# Antibody substitutions at the surface of an Entamoeba FERM domain-containing protein

The target was a FERM domain-containing protein from *Entamoeba histolytica*, possibly represented by just one domain. Its site comprised a helix, neighbouring strands and adjoining loops.

Target sequence: MTKVVTMRIRFPKTYPVIYKTLRVDGELTVKASIEFIAEALHMPPEDGIGLYLPSAKKWLDNGTTLATYQEDIGEEVCLIHF

Starting antibody Fv: VH: QVQLVQSGAEVKKPGASVKVSCKASGYTFTDYSIHWVRQAPGQGLEWMGNIFRSEGLTNYAEKFKNRVTMTRDTSISTAYMELSRLRSDDTAVYYCARPGDKTSFLYWGQGTLVTVSS VL: DIVMTQSPLSLPVTPGEPASISCRSSQNLSEIDVDSGVEWYLQKPGQSPQLLIYKTSNRLSGVPDRFSGSGSGTDFTLKISRVEAEDVGVYYCFQMSLLSVTFGQGTKVEIK

Predicted structure:
């Protein structure tokens, strides 16, 4: 079983949800996770969207796996424009 | 009009690999992902994975993760699915599919029969 | 993984009569998914699958209005109000979530 990462995500205003806890495959990169979220919600991907961790004032790196950040992702993560 | 046209049927021996192509037309290829779904004879549909529209990123079903590679060549609007270390239970029709704007698999290729036999 | 369980798996019907296919998810889709809902596909004999219903209850353009979808949570239904000969084939329910992407096992609808 692939490691699952649980994230509380706050979404942009253009999304059909405002706030949701999602369980995501931790072997996906941050960028692939953003793409899959858009795919599952049937939203077009947008350039300049990333995952931001407000508690650490830190953008998650697009090329890094979600599992790498699992210890850091204990609170809300924002899907927002740079 | 959107079309997905797949490569022809293949016969393979166990242990070999197969690479199925899916040529897209009628839309901007890089605006949409391509998914791969297979169907063993007399069986249901089984999602294998997808290649995302951006940077060639992929997401694979756990069952296939160690044996499948999905790629694309954007210069010829073609997606590929390669399955390695084939065994007889990989005999199936393999489909490519593209999502719609509000739906999952709106457009489907015609399917490619891959037969694995000794 | 989210398992989609269809019932019945085989559904012989008399033309002109209604048909109903159930699909149950192993987890409540409204609690784990962000409103993608359930989709329904028909695979006619010898053909690729075709989408009929998306987001649980929306008919794709060109799909006859005798097809309707409904449901929420874990329980979803496809209904055909009056089955026609052209409706034969295997029906699949489907969900896409960040946990898994899965089809039901299929319901074969055939004329008896």
């Amino acid at each position: 079983m692939t490691k699952v990462v649980t994230m509380r995500i706050r979404f942009p205003k253009t999304y059909p949800v405002i706030y949701k806890t999602l369980r995501v495959d931790g072997e996906l990169t941050v960028k692939a996770s953003i793409e899959f979220i858009a795919e599952a919600l049937h939203m077009p991907p947008e350039d300049g969207i990333g995952l931001y961790l407000p508690s650490a004032k830190k953008w998650l790196d697009n090329g890094t796996t979600l599992a790498t950040y699992q210890e850091d992702i204990g609170e809300e993560v924002c899907l927002i424009h740079f | 009009q959107v079309q997905l046209v797949q490569s022809g049927a293949e016969v393979k021996k166990p242990g070999a690999s197969v690479k199925v192509s899916c040529k897209a037309s009628g839309y901007t290829f890089t605006d949409y992902s391509i998914h791969w779904v297979r169907q063993a004879p007399g069986q249901g549909l089984e999602w294998m994975g997808n290649i995302f529209r951006s940077e060639g990123l992929t997401n694979y079903a756990e069952k296939f993760k160690n044996r499948v590679t999905m790629t694309r060549d954007t210069s010829i609007s073609t997606a590929y699915m390669e399955l390695s270390r084939l065994r007889s239970d990989d005999t199936a029709v393999y489909y490519c599919a593209r999502p719609g704007d509000k739906t999952s698999f709106l457009y489907w290729g015609q399917g490619t029969l891959v037969t694995v036999s000794s | 993984d989210i398992v989609m369980t269809q019932s019945p798996l085989s559904l012989p019907v008399t033309p002109g009569e209604p048909a109903s296919i159930s699909c149950r998810s192993s987890q409540n889709l409204s609690e784990i998914d962000v409103d993608s809902g359930v989709e329904w596909y028909l695979q006619k004999p010898g053909q690729s699958p075709q989408l009929l219903i998306y987001k649980t209850s929306n008919r794709l353009s060109g799909v006859p209005d005798r097809f309707s979808g409904s449901g929420s949570g874990t329980d979803f239904t496809l209904k055909i109000s009056r089955v026609e000969a052209e409706d034969v084939g295997v029906y699949y329910c489907f969900q896409m979530s960040l946990l898994s992407v899965t089809f039901g096992q299929g319901t074969k609808v055939e004329i008896k």

Numbering is sequential within each chain. Initially, the heavy chain contacted the target helix around E35, F36 and E39, while the light chain reached from that helix to the strand bearing target K20 and R23. All structures and outcomes came from computation, and none from experiment. Each step modified the parent, meaning the best design up to that point.

## 1. CDR-H2 and CDR-L1

Heavy-chain S54T with light-chain D35N left computed binding about unchanged, and neither was kept. The threonine hydrogen-bonded to target E35, which serine had only grazed, and heavy-chain R53 gained a bond to the target M43 backbone. The light-chain position stayed peripheral. Added hydrogen bonds thus brought no clear net benefit.

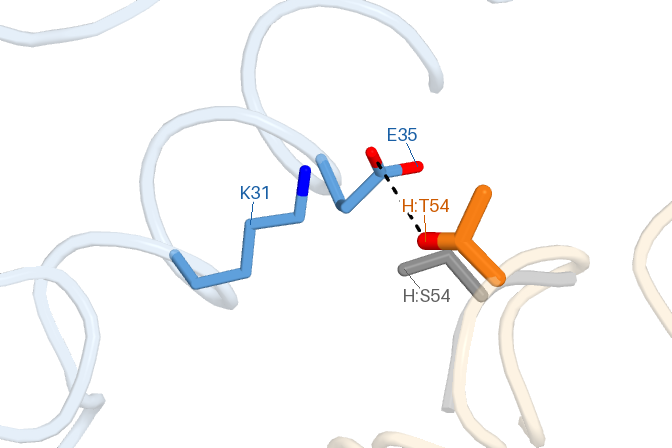
Heavy-chain S54T beside target K31 and E35, with the old side chain gray, the new one orange and target residues blue. Each close-up shows one of several predicted models, with close polar atoms joined by dashes; the text counts only contacts that most of the models share.

## 2. CDR-H1, CDR-H2 and CDR-H3

Heavy-chain H35Y, F52L and T103S were predicted to strengthen binding and were carried forward. Tyrosine preserved histidine's hydrogen bond to target E39 and also packed against it, plausibly an advantage of the larger ring. Leucine stayed against target E35 but exchanged F36 for A32, while serine, like threonine, merely brushed target H42. The individual contributions could not be separated.

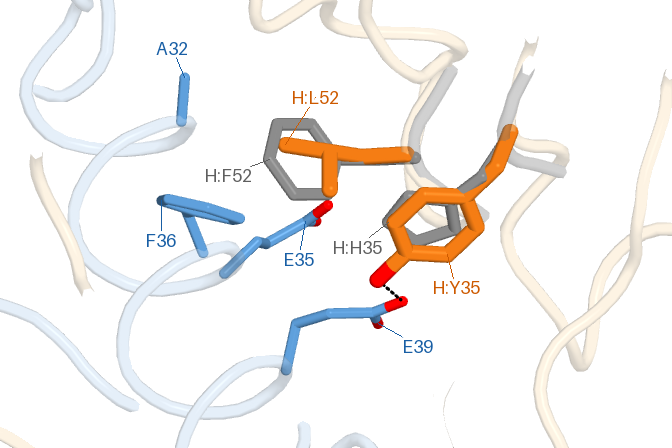
Heavy-chain F52L and H35Y with target A32, E35, F36 and E39.

## 3. CDR-H3

With heavy-chain K102G and S103H, computed binding went down sharply. Both positions lost their faint contact with target H42, and heavy-chain S54 stopped resting against target E35. These small losses did not explain so large a drop.

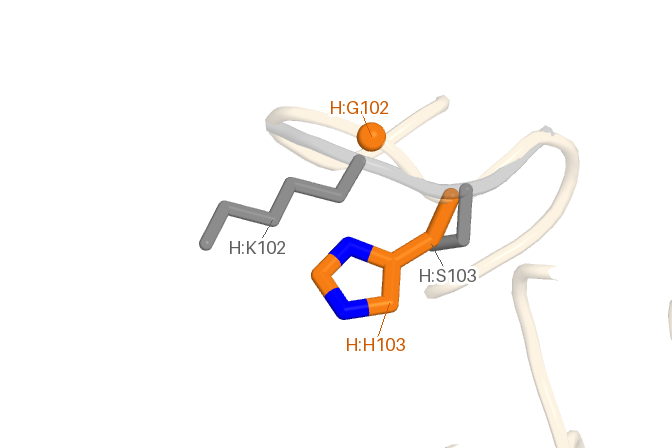
Heavy-chain K102G and S103H, with the old binder laid onto the new pose.

## 4. CDR-H2 and CDR-H3

Heavy-chain L52I with K102S scored far below the parent. The leucine had lain against target A32 and E35, and the lysine near target H42, but the variant could not be placed reliably. Isoleucine branches closer to the backbone and may have fitted the helix poorly, although losing the lysine could also have mattered.

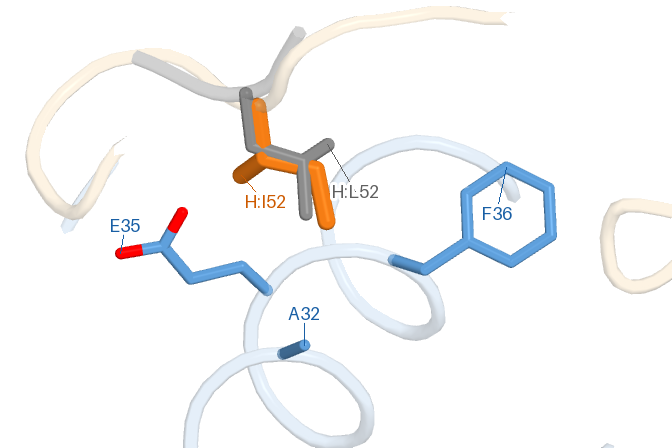
Heavy-chain L52I laid onto the parent's pose, with target A32, E35 and F36.

## 5. CDR-H2 and CDR-L1

A variant carrying heavy-chain E55F and light-chain D33Y was predicted to bind much more weakly. The glutamate had bordered target K31, and the aspartate had rested on target L22. No dependable pose emerged, so a poor fit of bulky rings in place of these acids remained conjecture.

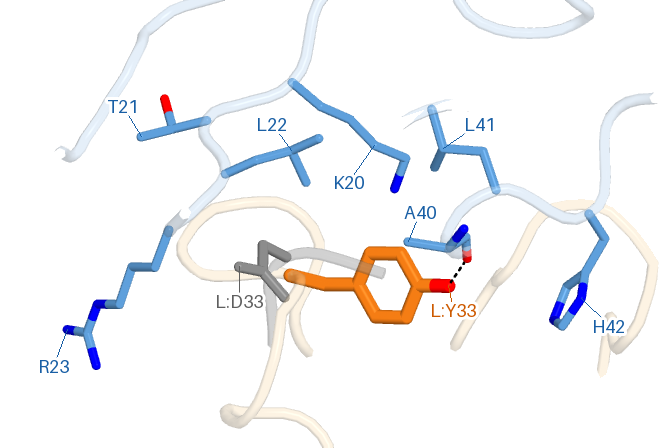
Light-chain D33Y with target K20 to R23 and A40 to H42.

## 6. CDR-H2 and CDR-L1

Heavy-chain N59F and light-chain I32Y together scored above the parent and were retained. Phenylalanine covered target A32 as well as the L28 and F36 that asparagine had touched, apparently suiting this nonpolar patch. Whereas isoleucine had scarcely reached target K20, tyrosine lay against target T21 and R23 and formed a backbone-to-backbone hydrogen bond with R23. These gains seemed to outweigh losses that included the salt bridge from heavy-chain K65 to target D25.

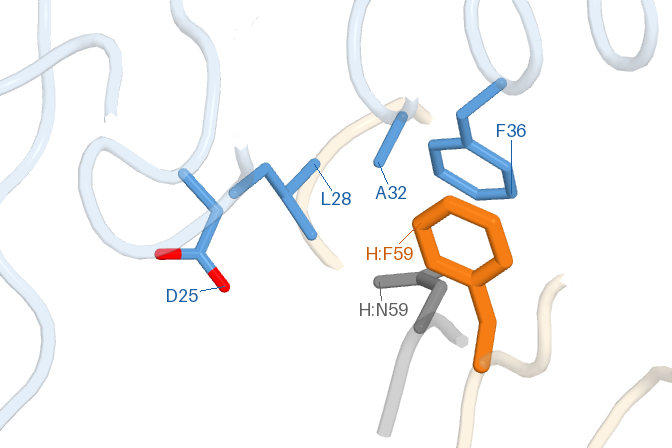
Heavy-chain N59F with target D25, L28, A32 and F36.

## 7. CDR-H3 and CDR-L1

Heavy-chain K102G with light-chain Y32D was predicted to weaken binding. Aspartate kept the packing and backbone bond with target R23 and added a salt bridge, but lost target T21. Glycine remained marginal at target H42. The charge pair may have been a poor exchange for the ring, or glycine may have loosened CDR-H3.

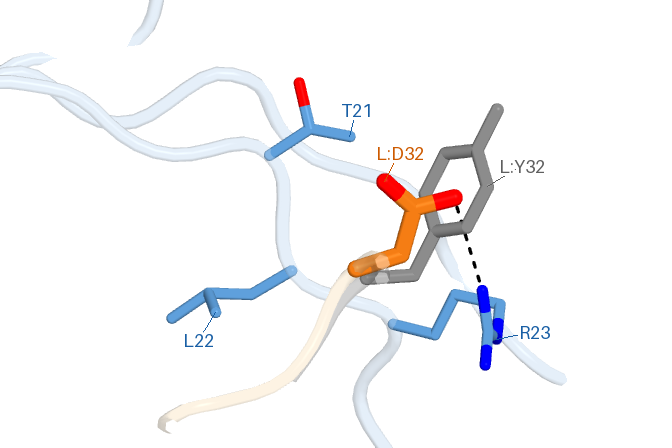
Light-chain Y32D with target T21, L22 and R23.

## 8. CDR-H3 and CDR-L3

After heavy-chain S104T and light-chain S97G, computed binding went up, and this variant became the parent. Before and after, the positions only skimmed target H42 and F36, respectively. Elsewhere, heavy-chain E55 gained a salt bridge with target K31, and light-chain M96 settled against target F36. The benefit was probably indirect, perhaps through adjusted loop shapes.

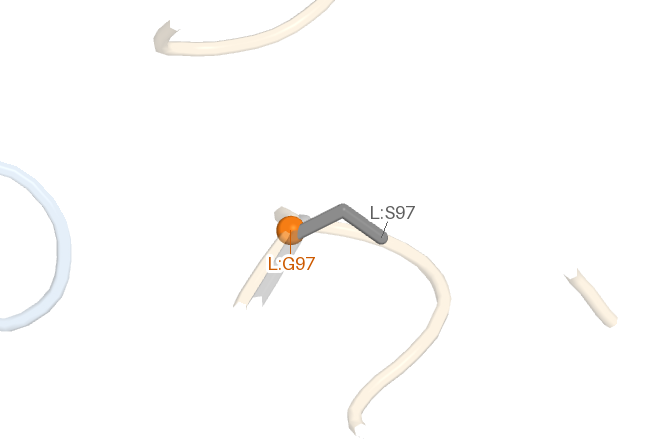
Light-chain S97G in close-up.

## 9. CDR-H1 and CDR-H3

Heavy-chain Y35Q and S103R were predicted to weaken binding greatly. Glutamine kept the hydrogen bond to target E39 without tyrosine's packing, and arginine engaged target H42 no more than serine had. The salt bridge to target K31 also disappeared, as did contact between light-chain M96 and target A40. The result was consistent with a role for the ring beyond hydrogen bonding.

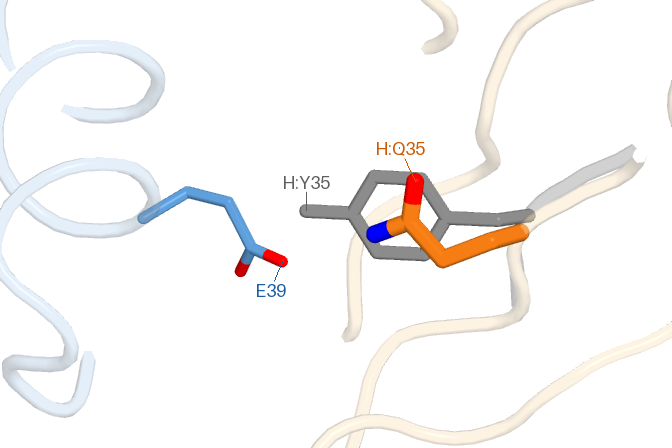
Heavy-chain Y35Q with target E39.

## 10. CDR-H2 and CDR-L1

Combining heavy-chain R53D with light-chain D33E sent computed binding far down. Arginine had bonded to the target M43 backbone and lain along P44 and P45, whereas the light-chain aspartate had only skirted target K20 to L22. The variant's placement was uncertain, but a short acid could hardly have replaced arginine's reach or hydrogen-bond donors.

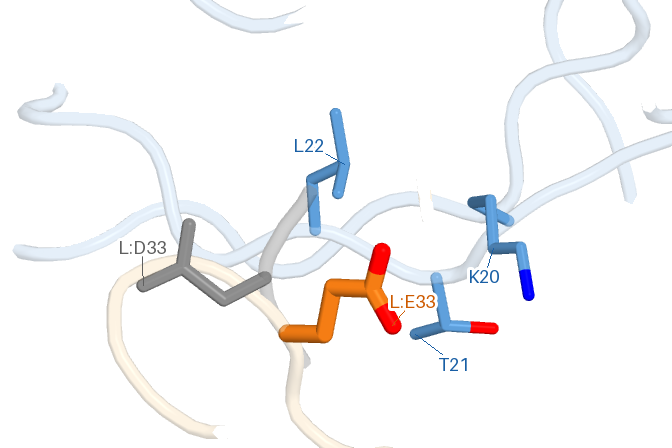
Light-chain D33E with target K20, T21 and L22.

## 11. CDR-L1 and CDR-L3

Light-chain Y32E with L99I scored far below the parent. Glutamate formed a salt bridge with target R23 but gave up tyrosine's packing and backbone bond. Isoleucine, like leucine, touched target V4, R23, V24 and D25. The lost grip on the strand was therefore the more visible explanation, though it was not isolated.

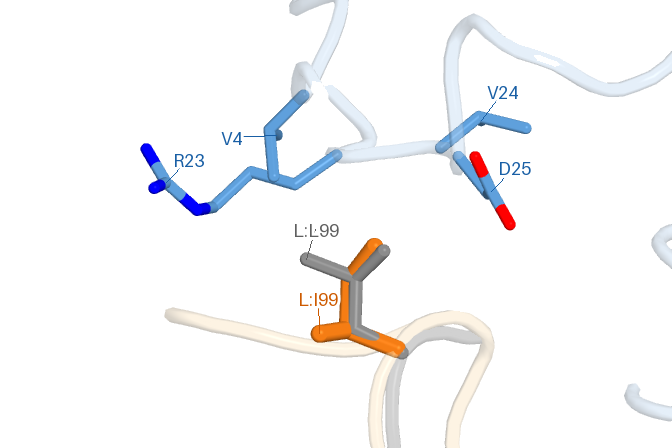
Light-chain L99I with target V4, R23, V24 and D25.

## 12. CDR-H2 and CDR-L1

With heavy-chain R53M and light-chain Y32W, the antibody was predicted to bind far more weakly. No trustworthy complex was obtained. Methionine lacks arginine's side-chain donors for the target M43 backbone, and tryptophan may have been too bulky for tyrosine's place against target T21 and R23.

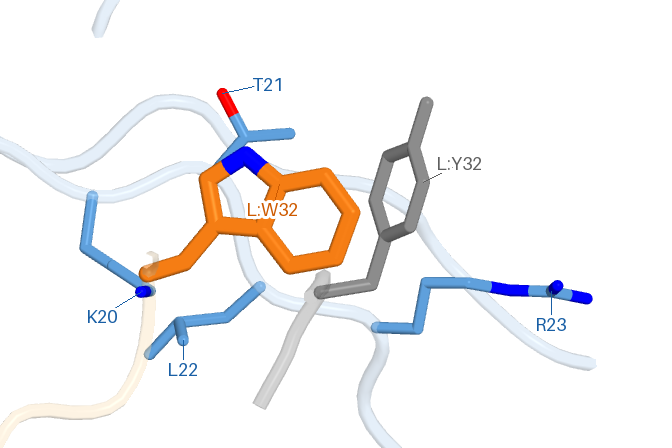
Light-chain Y32W laid onto the parent's pose, with target K20 to R23.

## 13. CDR-H2

Heavy-chain R53K, L57V and F59S together scored below the parent. Lysine preserved arginine's contacts and added a salt bridge with target E39. However, valine lost target E35, and serine gave up the packing on target L28, A32 and F36. Reduced coverage by these smaller side chains was the likeliest cost.

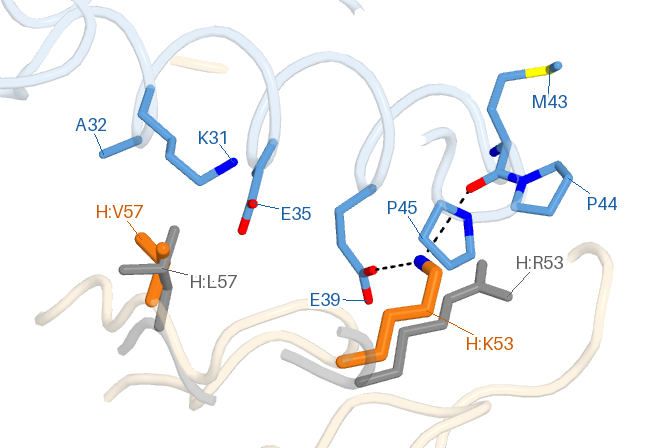
Heavy-chain R53K and L57V with target K31, A32, E35, E39 and M43 to P45.

## 14. CDR-H2 and CDR-L3

When heavy-chain F59A accompanied light-chain G97Y and L98R, computed binding went down steeply. The variant had no reliable pose. Phenylalanine and leucine had both pressed on target F36, with leucine also meeting L22 and I37. Removing a ring, introducing a charge and enlarging the nearby glycine could each have disrupted this hydrophobic centre.

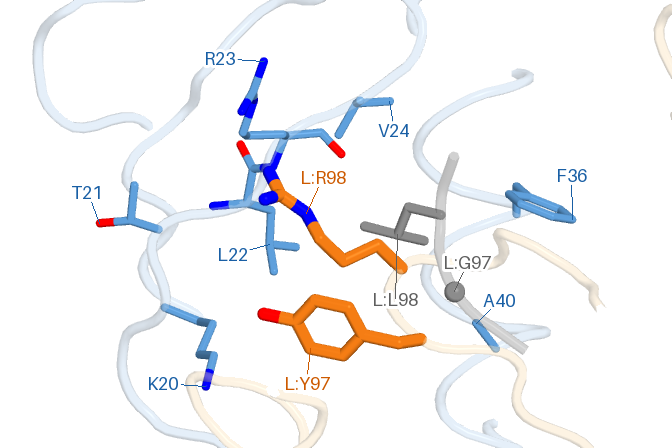
Light-chain L98R and G97Y laid onto the parent's pose, with target K20 to V24, F36 and A40.

## 15. CDR-H3 and CDR-L1

Heavy-chain S103R and light-chain Y32R were predicted to weaken binding severely. Serine had been marginal at target H42, while tyrosine had lain against target T21 and R23. Repulsion between the light-chain arginine and target R23 was plausible, but the pose was too uncertain to show it.

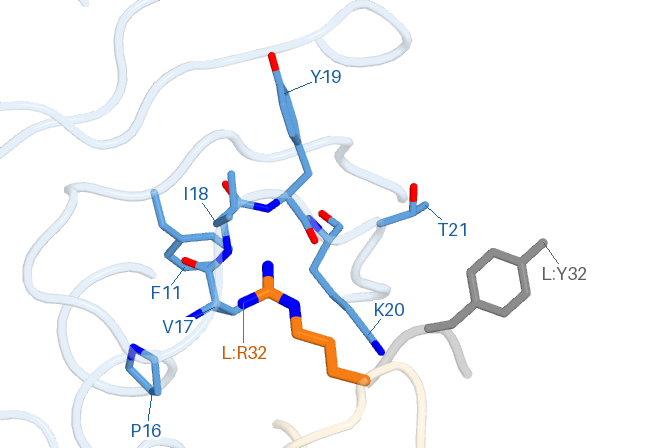
Light-chain Y32R laid onto the parent's pose, with target F11 and P16 to T21.

## 16. CDR-H1, CDR-H2 and CDR-L1

The variant with heavy-chain S33T and E55Y and light-chain D33T scored far below the parent. The heavy-chain threonine kept the hydrogen bond to target E39 and added packing. Tyrosine replaced the salt bridge to target K31 with packing and a bond to target D47. The light-chain threonine remained peripheral, but neighbouring Y32 lost target T21 and its backbone bond to target R23. The losses apparently outweighed the gains.

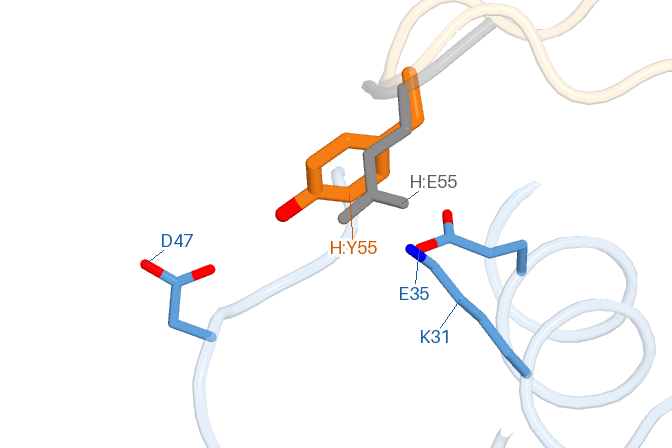
Heavy-chain E55Y with target K31, E35 and D47.

## 17. CDR-H2, CDR-H3 and CDR-L1

Heavy-chain L52K and T104N with light-chain E39Y gave a design predicted to bind much more weakly. Leucine had rested against target E35 and E39, and the other positions had only grazed target H42. Lysine might have seemed suited to those acids, but without a credible pose the cause remained unresolved.

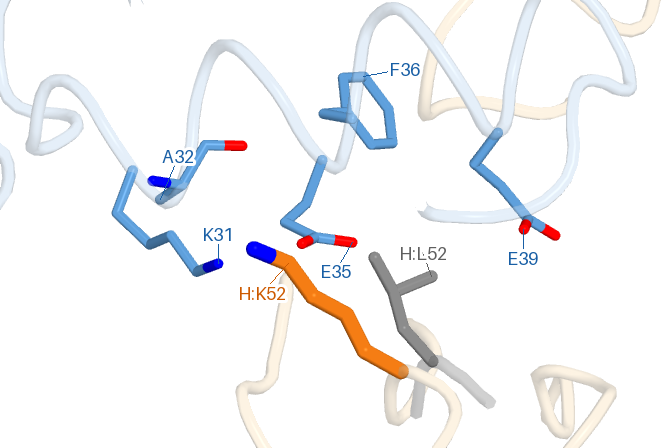
Heavy-chain L52K laid onto the parent's pose, with target K31, A32, E35, F36 and E39.

## The resulting design and the target's preferences

The best design arose in step 8 and carried heavy-chain H35Y, F52L, N59F, T103S and S104T with light-chain I32Y and S97G. It was predicted to bind far more tightly than the starting antibody, through a confidently modelled interface.

Final sequence: VH: QVQLVQSGAEVKKPGASVKVSCKASGYTFTDYSIYWVRQAPGQGLEWMGNILRSEGLTFYAEKFKNRVTMTRDTSISTAYMELSRLRSDDTAVYYCARPGDKSTFLYWGQGTLVTVSS VL: DIVMTQSPLSLPVTPGEPASISCRSSQNLSEYDVDSGVEWYLQKPGQSPQLLIYKTSNRLSGVPDRFSGSGSGTDFTLKISRVEAEDVGVYYCFQMGLLSVTFGQGTKVEIK

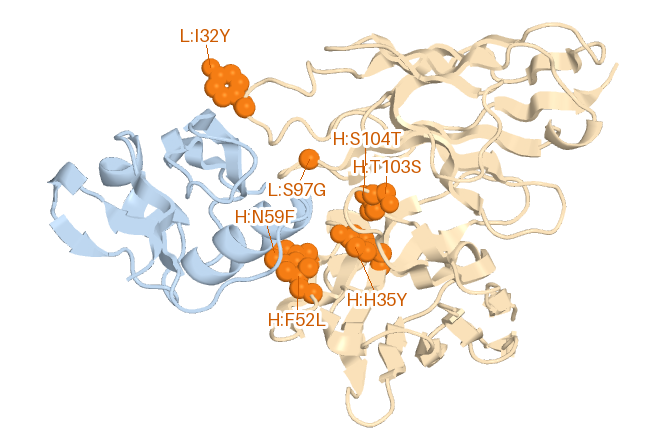
The final complex, with the target pale blue, the binder pale orange and side chains differing from the start as orange spheres.

The predictions favored hydrophobic coverage around target F36, supplied by heavy-chain F59 and light-chain M96 and L98, with heavy-chain L52 and L57 along the helix. On the strand, they favored light-chain Y32, which combined packing with a backbone bond to target R23, alongside light-chain L99. The preferred polar partners were the hydroxyl-bearing heavy-chain S33 and Y35 for target E39, acidic heavy-chain E55 for target K31, and a long donor such as heavy-chain R53 for the target M43 backbone.

Because substitutions always came in groups, each preference remained an inference. The predictions disfavored combinations that shrank heavy-chain F59, put charge at light-chain position 32 or 98, or replaced heavy-chain L52, R53, E55 or even the peripheral K102. Overall, they favored preserving close packing and backbone hydrogen bonds over trading them for new salt bridges.